# Fitting a minibinder to a reductase-activating protein

How can a small protein hold a patch where exposed hydrocarbon lies among charged side chains and backbone polar groups? Covering the hydrocarbon is favorable, but polar groups that lose their water need new partners. This is the problem posed by our site on the anaerobic ribonucleoside-triphosphate reductase-activating protein from Bacillales.

Target sequence: MRIMKIDTDATDNGNGIRTVIYVSGCTHYCEGCHNPSSWNVNNGIEYSISELIEIIEENPIADVTISGGDSLTIQYEETLMLVKEIKAKTNKNIWLYTGYVFEELPEHKKEIVHYLDVMIDGRFELSKKDLRVLFRGSSNQRIIDVQRSIIGDTTILWGRRW

Starting minibinder, 85 residues: MRISEILARLREEPDRVMYVRIPDGYYLILRRDENGKNAVRAVKEEDVPPEKRAEAVDIEDEDGVDPSKISLREFIRRYGRRLVQ

In silico complex, binder last:
Amino acid sequence: MRIMKIDTDATDNGNGIRTVIYVSGCTHYCEGCHNPSSWNVNNGIEYSISELIEIIEENPIADVTISGGDSLTIQYEETLMLVKEIKAKTNKNIWLYTGYVFEELPEHKKEIVHYLDVMIDGRFELSKKDLRVLFRGSSNQRIIDVQRSIIGDTTILWGRRW
Amino acid sequence: MRISEILARLREEPDRVMYVRIPDGYYLILRRDENGKNAVRAVKEEDVPPEKRAEAVDIEDEDGVDPSKISLREFIRRYGRRLVQ
């Protein structure tokens, strides 16, 4: 799958310490996007899933964040294979950024939610830019506890947990 | 505590959750998972309840290197793999 960059010890892309995988490709084209170069999938570098698992395991105390453009757009199938392999091989939790809205995720993309711990959903909206909100760029975006939302059959927001 | 003592405690008490103080205002939360492996997660001090901060253990100096005096990145490089055994 094609990757823009990897940061193995990020502190601002999810709770705790994260290995952040920036997946190339996006079809949302948000105004004021922080990474417009990520829209073109060809700007990424090719990695195998096996190589990505090795990199994820290099920082043994970091969990995983999937970001980039939007991994649920052009490279959905590759992203699904990656999150399945992360859950099969590690105890790491998975946070994922998407411009989709959780309740409106297309039917053929719903499988991935079963492998996510947290989804940060919603398009970046420049008019709602807010530097004070944790892990988000704009106040319309949500931090969703995916597994609790599935179990409860309703959207449940993630709260900080100790 | 030595890292070996931390790992032994988790094996002996499989329901135990241990808090370990690490550099740059982070704590590790260590527990045994259902597969008998250690699950390790880092959290910021502000996200750790005060009572758990009080219970947290420090890692002992090893080979003349004080684990509390190095950067978080250097700590992970030196000790990270030992903690997940």

All structures and outcomes here are computed, not measured. Each round makes replacements in the binder and is compared with the best design so far, initially the starting one.

## Round 1

Binder Tyr26, in strand 2, rests on target Ile17, and Arg73, in helix 3, forms a salt bridge with target Asp9. What do Y26P and R73M do?

Result: Predicted binding is greatly reduced, with no reliable pose, and the starting design stays. Proline may disrupt the strand and methionine cannot form the salt bridge, but their effects cannot be separated.

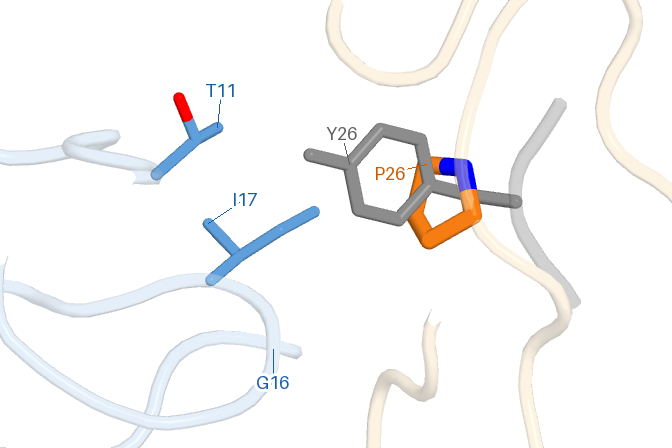
Y26P overlaid on the earlier pose near target Thr11, Gly16 and Ile17, with the old side chain gray, the new one orange and target residues blue. Each close-up shows one of several predicted models, with close polar atoms joined by dashes; some don't hold up in repeat predictions, and the text doesn't count them.

## Round 2

Ala42, in strand 3, also touches target Ile17. How does A42S fare?

Result: Predicted binding is improved, and Ser42 is kept. It preserves the contact and hydrogen-bonds to the Ile17 backbone, probably because its small hydroxyl fits a polar spot that alanine leaves unpaired. Binder Tyr26 also reaches target Thr11, while Arg41 stops packing against target Asp63.

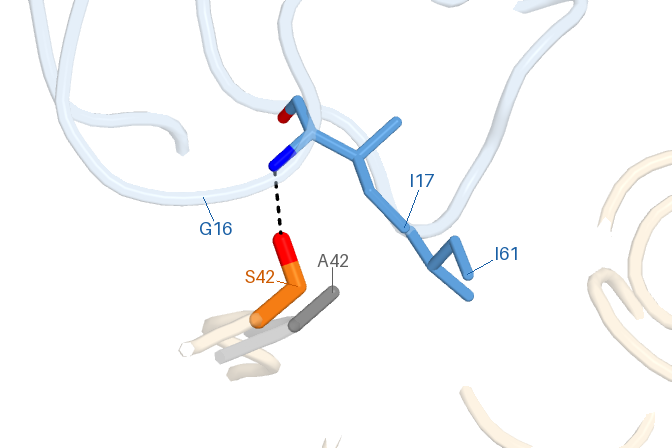
A42S beside target Gly16, Ile17 and Ile61.

## Round 3

Ser42 bonds to target Ile17, and Ile76, in helix 3, lies against target Asn59 and Ile61. What follows from S42T with I76L?

Result: The variant is far inferior by the score and is dropped. Thr42 keeps the hydrogen bond and adds contact with Ile61, but Leu76 loses Asn59 and binder Tyr26 loses target Thr11. Either altered shape may disturb a close fit.

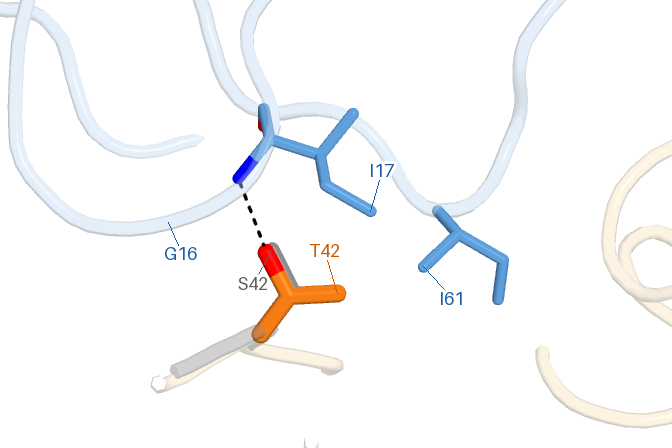
S42T beside target Gly16, Ile17 and Ile61.

## Round 4

Ala39, in strand 3, sits against target Asn91. Does A39R make a difference?

Result: Predicted binding is essentially unchanged, so Ala39 stays. Arginine touches the same residue. Binder Asn38 gains a backbone hydrogen bond to Asn91 while Arg41 loses its bond there, an exchange that may cancel out.

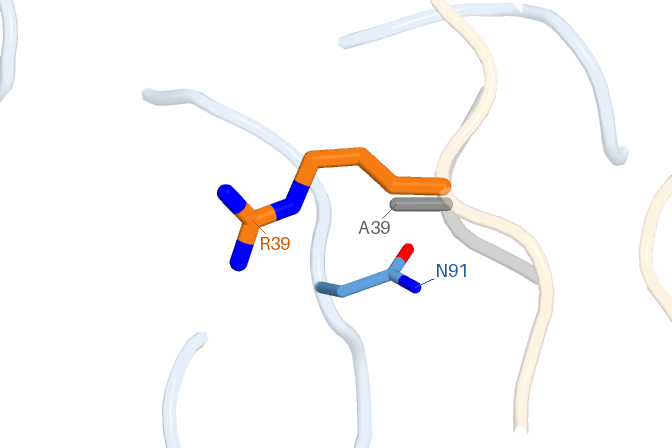
A39R beside target Asn91.

## Round 5

Asn38, in strand 3, only grazes target Asn91, as Gly80, in helix 3, does target Pro60 and Ile61. What happens with N38I and G80A?

Result: The predicted effect is positive, and both are carried forward. Ile38 remains peripheral, while Ala80 settles against Pro60 and Ile61. Its methyl plausibly fills a gap and steadies the helix, though neither replacement is tested alone.

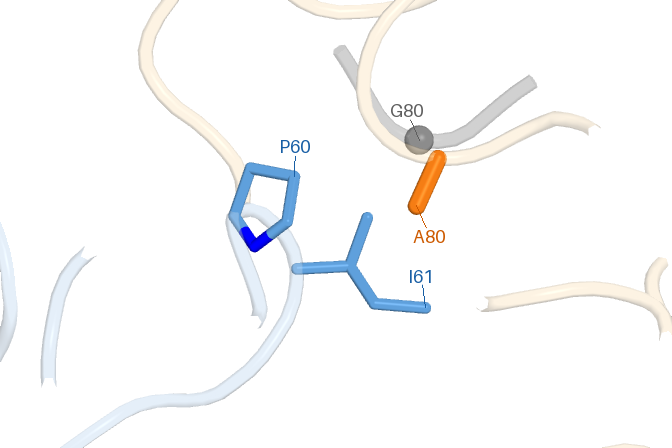
G80A beside target Pro60 and Ile61.

## Round 6

In strand 2, Tyr26 covers target Thr11, Gly16 and Ile17, and Leu28 meets target Ile61. How do Y26N and L28K compare?

Result: Predicted binding is sharply reduced, no dependable pose emerges, and both are discarded. An amide and a charged amine probably make poor covers for the target's isoleucines.

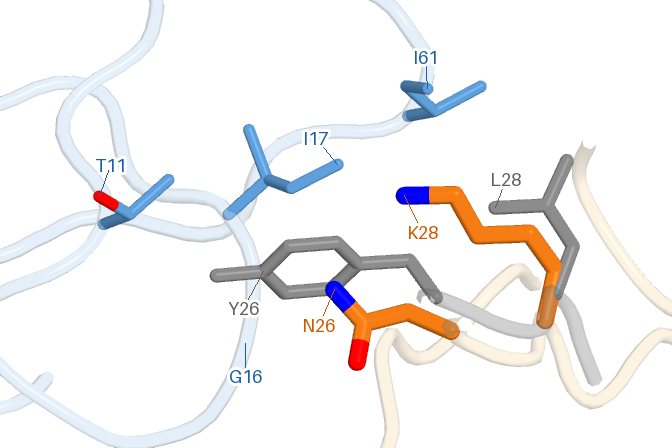
Y26N and L28K overlaid on the earlier pose near target Thr11, Gly16, Ile17 and Ile61.

## Round 7

Asp33, in strand 2, hydrogen-bonds to target Asn91. What is the effect of D33E?

Result: The predicted effect is negative, so Asp33 stays. Glutamate touches Asn91 without the hydrogen bond. The extra methylene likely carries the carboxylate out of position.

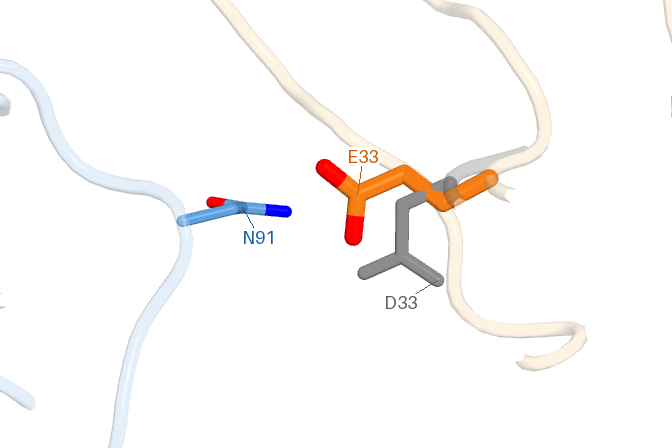
D33E beside target Asn91.

## Round 8

In helix 3, Leu72 contacts target Ile17, while Arg81 bonds to the backbone of target Glu58 and leans on Pro60. What comes of L72A and R81G?

Result: This pair is far inferior by the score, cannot be placed with confidence, and is rejected. Both replacements remove interface atoms, and glycine may also loosen the helix.

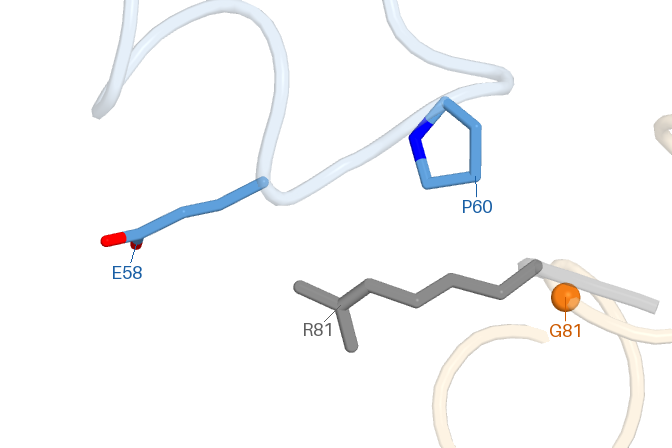
R81G beside target Glu58 and Pro60.

## Round 9

Loop residue Asp47 forms a salt bridge with target Arg160 and a backbone hydrogen bond to target Trp162, and Leu72 lies on target Ile17. How do D47V and L72S fare?

Result: Predicted binding is greatly reduced, the pose is uncertain, and neither is kept. Losing the charge pair, the nonpolar cover or both could explain it.

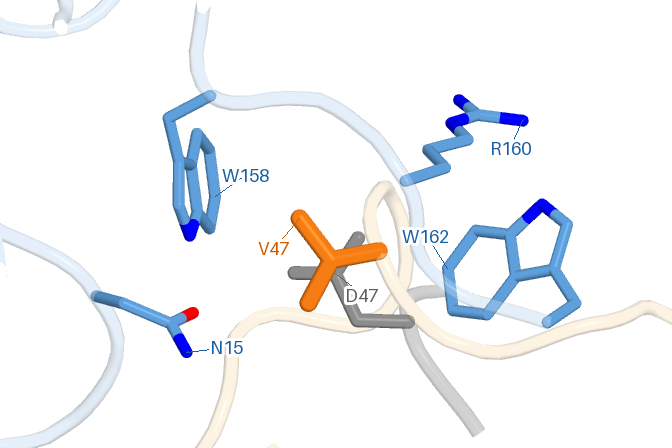
D47V with target Asn15, Trp158, Arg160 and Trp162.

## Round 10

In strand 3, Ala39 touches target Asn91 and Val40 touches target Ile61. What do A39R and V40I do together?

Result: Predicted binding is improved, and both are adopted. Each keeps its partner. Binder Ile38 gains a backbone bond to Asn91 and Glu46 pairs with target Arg160, although Ala80 leaves Ile61. Since A39R was neutral in an earlier background, fuller packing by Ile40 is a plausible but unproven cause.

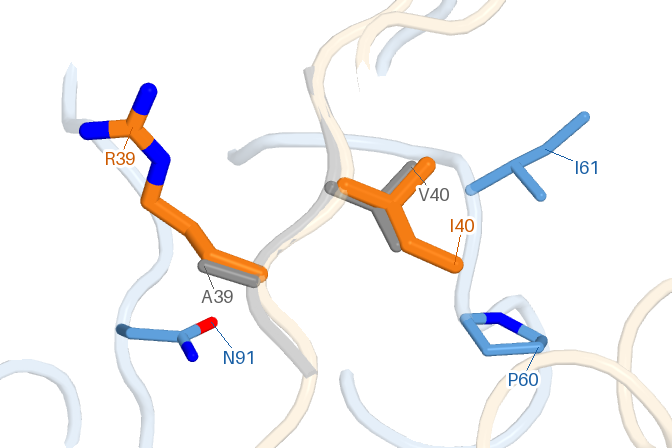
V40I and A39R with target Pro60, Ile61 and Asn91.

## Round 11

Loop residues Asp24 and Gly25, and Ala54 in helix 2, make no lasting target contact. What changes with D24E, G25D and A54D?

Result: Predicted binding is about unchanged, and the replacements are left behind. The new side chains also stay clear of the target, presumably facing water.

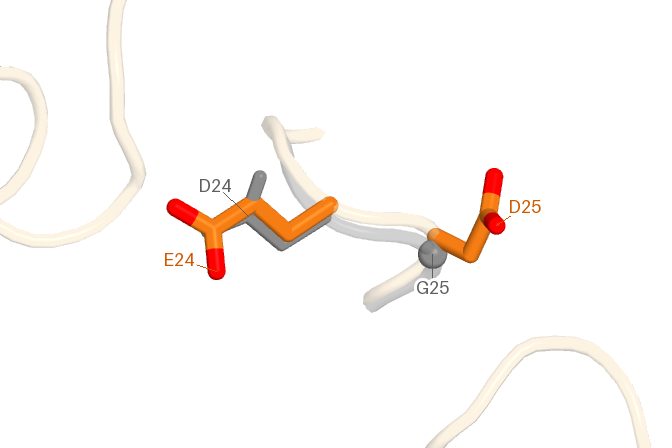
D24E and G25D, with no target residue near enough to draw.

## Round 12

Loop residue Pro49 rests on target Trp162, while Tyr79, in helix 3, has no regular target partner. How do P49E and Y79F compare?

Result: The predicted effect is neutral, and neither is retained. Glu49 only brushes Trp162, and Phe79 still has no partner. Binder Ile29 and Val43 now reach Trp162, perhaps compensating.

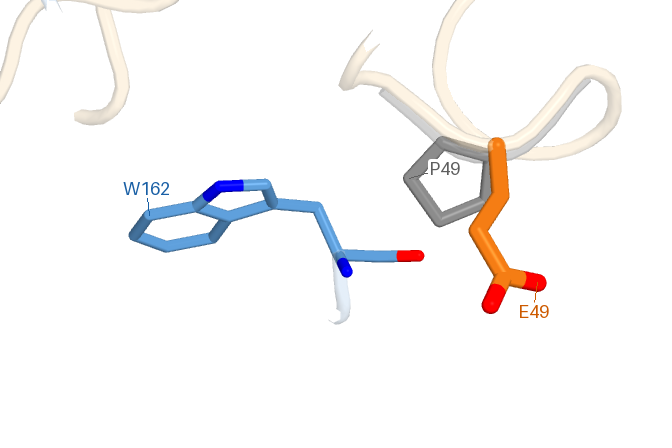
P49E beside target Trp162.

## Round 13

Arg39 lies against target Asn91, and Asp47 pairs with target Arg160. What follows from R39N and D47Q?

Result: The variant is inferior by the score and is set aside. Asn39 still touches Asn91, but Gln47 hydrogen-bonds to target Asn15 instead of pairing with Arg160. Binder Glu46 also loses its salt bridge, and Ile38 its backbone bond. The new hydrogen bond apparently cannot offset these losses.

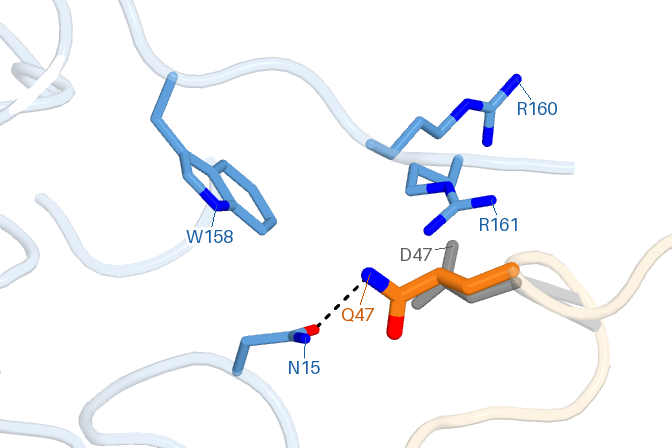
D47Q with target Asn15, Trp158, Arg160 and Arg161.

## Round 14

Leu28 contacts target Ile61, while Arg41, in strand 3, pairs with target Asp63 and bonds to the Asn91 backbone. What happens with L28F and R41Q?

Result: The predicted effect is strongly negative, with no trustworthy pose, so both are dropped. The ring may crowd Ile61. Glutamine also removes a charge, but this pair cannot show whether that matters.

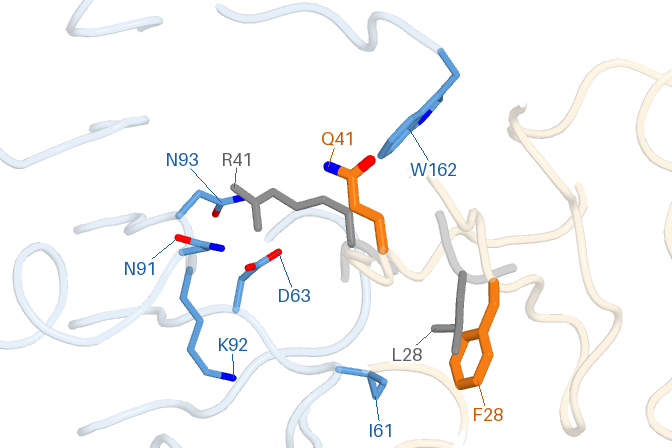
R41Q and L28F with target Ile61, Asp63, Asn91, Lys92, Asn93 and Trp162.

## Round 15

Ser42 now bonds to the backbones of target Ile17 and Ile61, and Ala80 touches target Pro60. What do the reversions S42A and A80G do?

Result: Predicted binding is much reduced, so Ser42 and Ala80 remain. Ala42 touches Ile17 without the hydrogen bonds, and Gly80 scarcely reaches Pro60. Binder Tyr26 and Arg81 lose contacts too, suggesting that these small side chains help seat their neighbors.

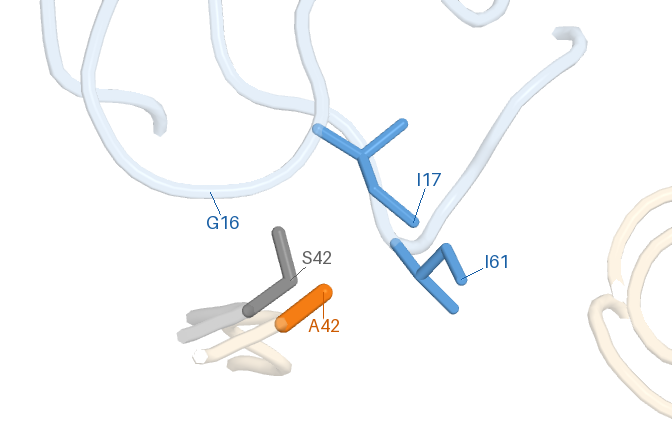
S42A beside target Gly16, Ile17 and Ile61.

## Round 16

In helix 3, Leu72 meets target Ile17 and Val84 meets target Pro60. How do L72A and V84A fare?

Result: The pair is far inferior by the score, yields no credible pose, and is discarded. Alanine is probably too short at one or both sites. Every variant that shrinks Leu72 fares badly, though always with another replacement present.

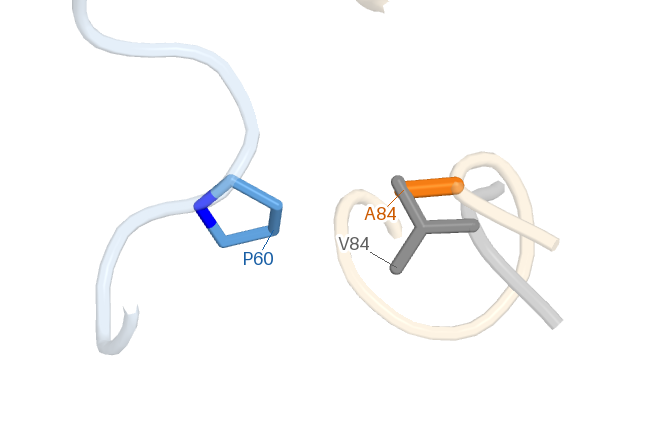
V84A overlaid on the earlier pose near target Pro60.

## Round 17

Tyr26 covers target Thr11, Gly16 and Ile17, Arg41 engages target Asp63 and Asn91, and Pro49 touches target Trp162. What comes of Y26F, R41Q and P49E?

Result: The combination is superior by the score, and all three are kept. Phe26 and Glu49 preserve those contacts, so the tyrosine hydroxyl seems dispensable. Gln41 only skims target Asn15 and Asp63, but binder Arg39 takes over the Asp63 salt bridge and the bond to the Asn91 backbone. Glu46 loses its salt bridge.

No single replacement can be credited. Still, tolerance of R41Q here points toward L28F as the trouble in round 14.

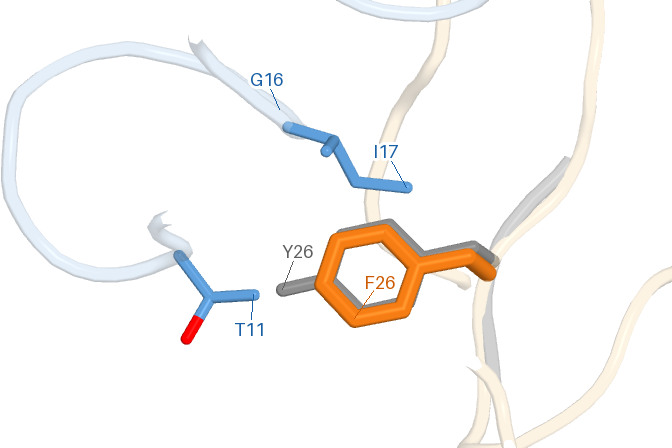
Y26F beside target Thr11, Gly16 and Ile17.

## Round 18

Ile40 sits on target Ile61. What is the effect of I40K?

Result: Predicted binding is reduced, and Ile40 stays. Lysine reaches both Pro60 and Ile61, but binder Val84 loses Pro60. A charged amine probably suits this nonpolar patch poorly.

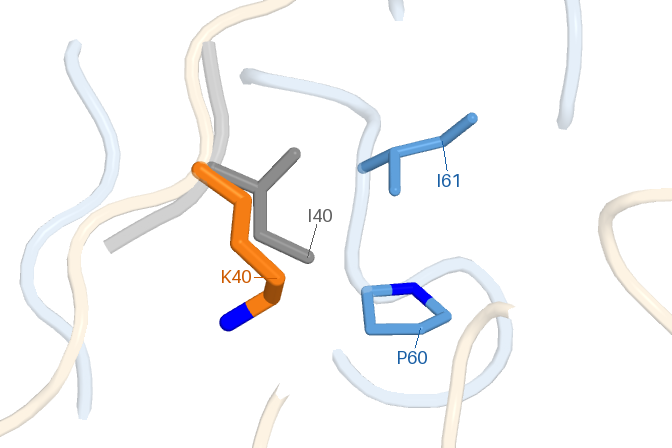
I40K beside target Pro60 and Ile61.

## What this target wants

The best design overall comes from round 17 and carries Y26F, N38I, A39R, V40I, R41Q, A42S, P49E and G80A. Its modelled interface is confident, and it is far superior to the start by the score.

Final sequence: MRISEILARLREEPDRVMYVRIPDGFYLILRRDENGKIRIQSVKEEDVEPEKRAEAVDIEDEDGVDPSKISLREFIRRYARRLVQ

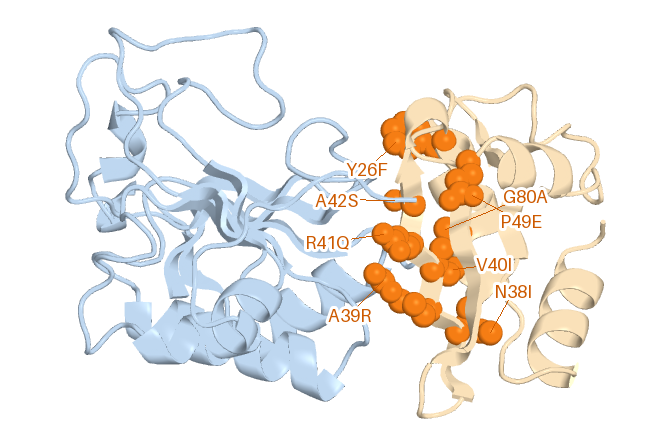
The final complex, with the target pale blue, the binder pale orange and side chains that differ from the start as orange spheres.

The predictions favor nonpolar cover for target Ile17, Pro60 and Ile61. Binder Phe26 and Leu72 cover Ile17, while Leu28, Ile40 and Ile76 cover Ile61, and Ala80 and Val84 meet Pro60. Within that cover, they favor a small hydroxyl at binder position 42, where serine bonds to the target backbone.

Around it, the favored design matches polar partners. Binder Asp33 bonds to target Asn91, Asp47 pairs with Arg160, Arg73 pairs with Asp9, and Arg81 reaches the Glu58 backbone. Target Asp63 takes an arginine, which can come from binder position 39 or 41.

The predictions argue against lysine at binder position 40 and glutamate at 33. With less certainty, because the replacements come in pairs, they also disfavor removing the ring at 26, placing charge or extra bulk at 28, neutralizing Asp47 and shrinking Leu72.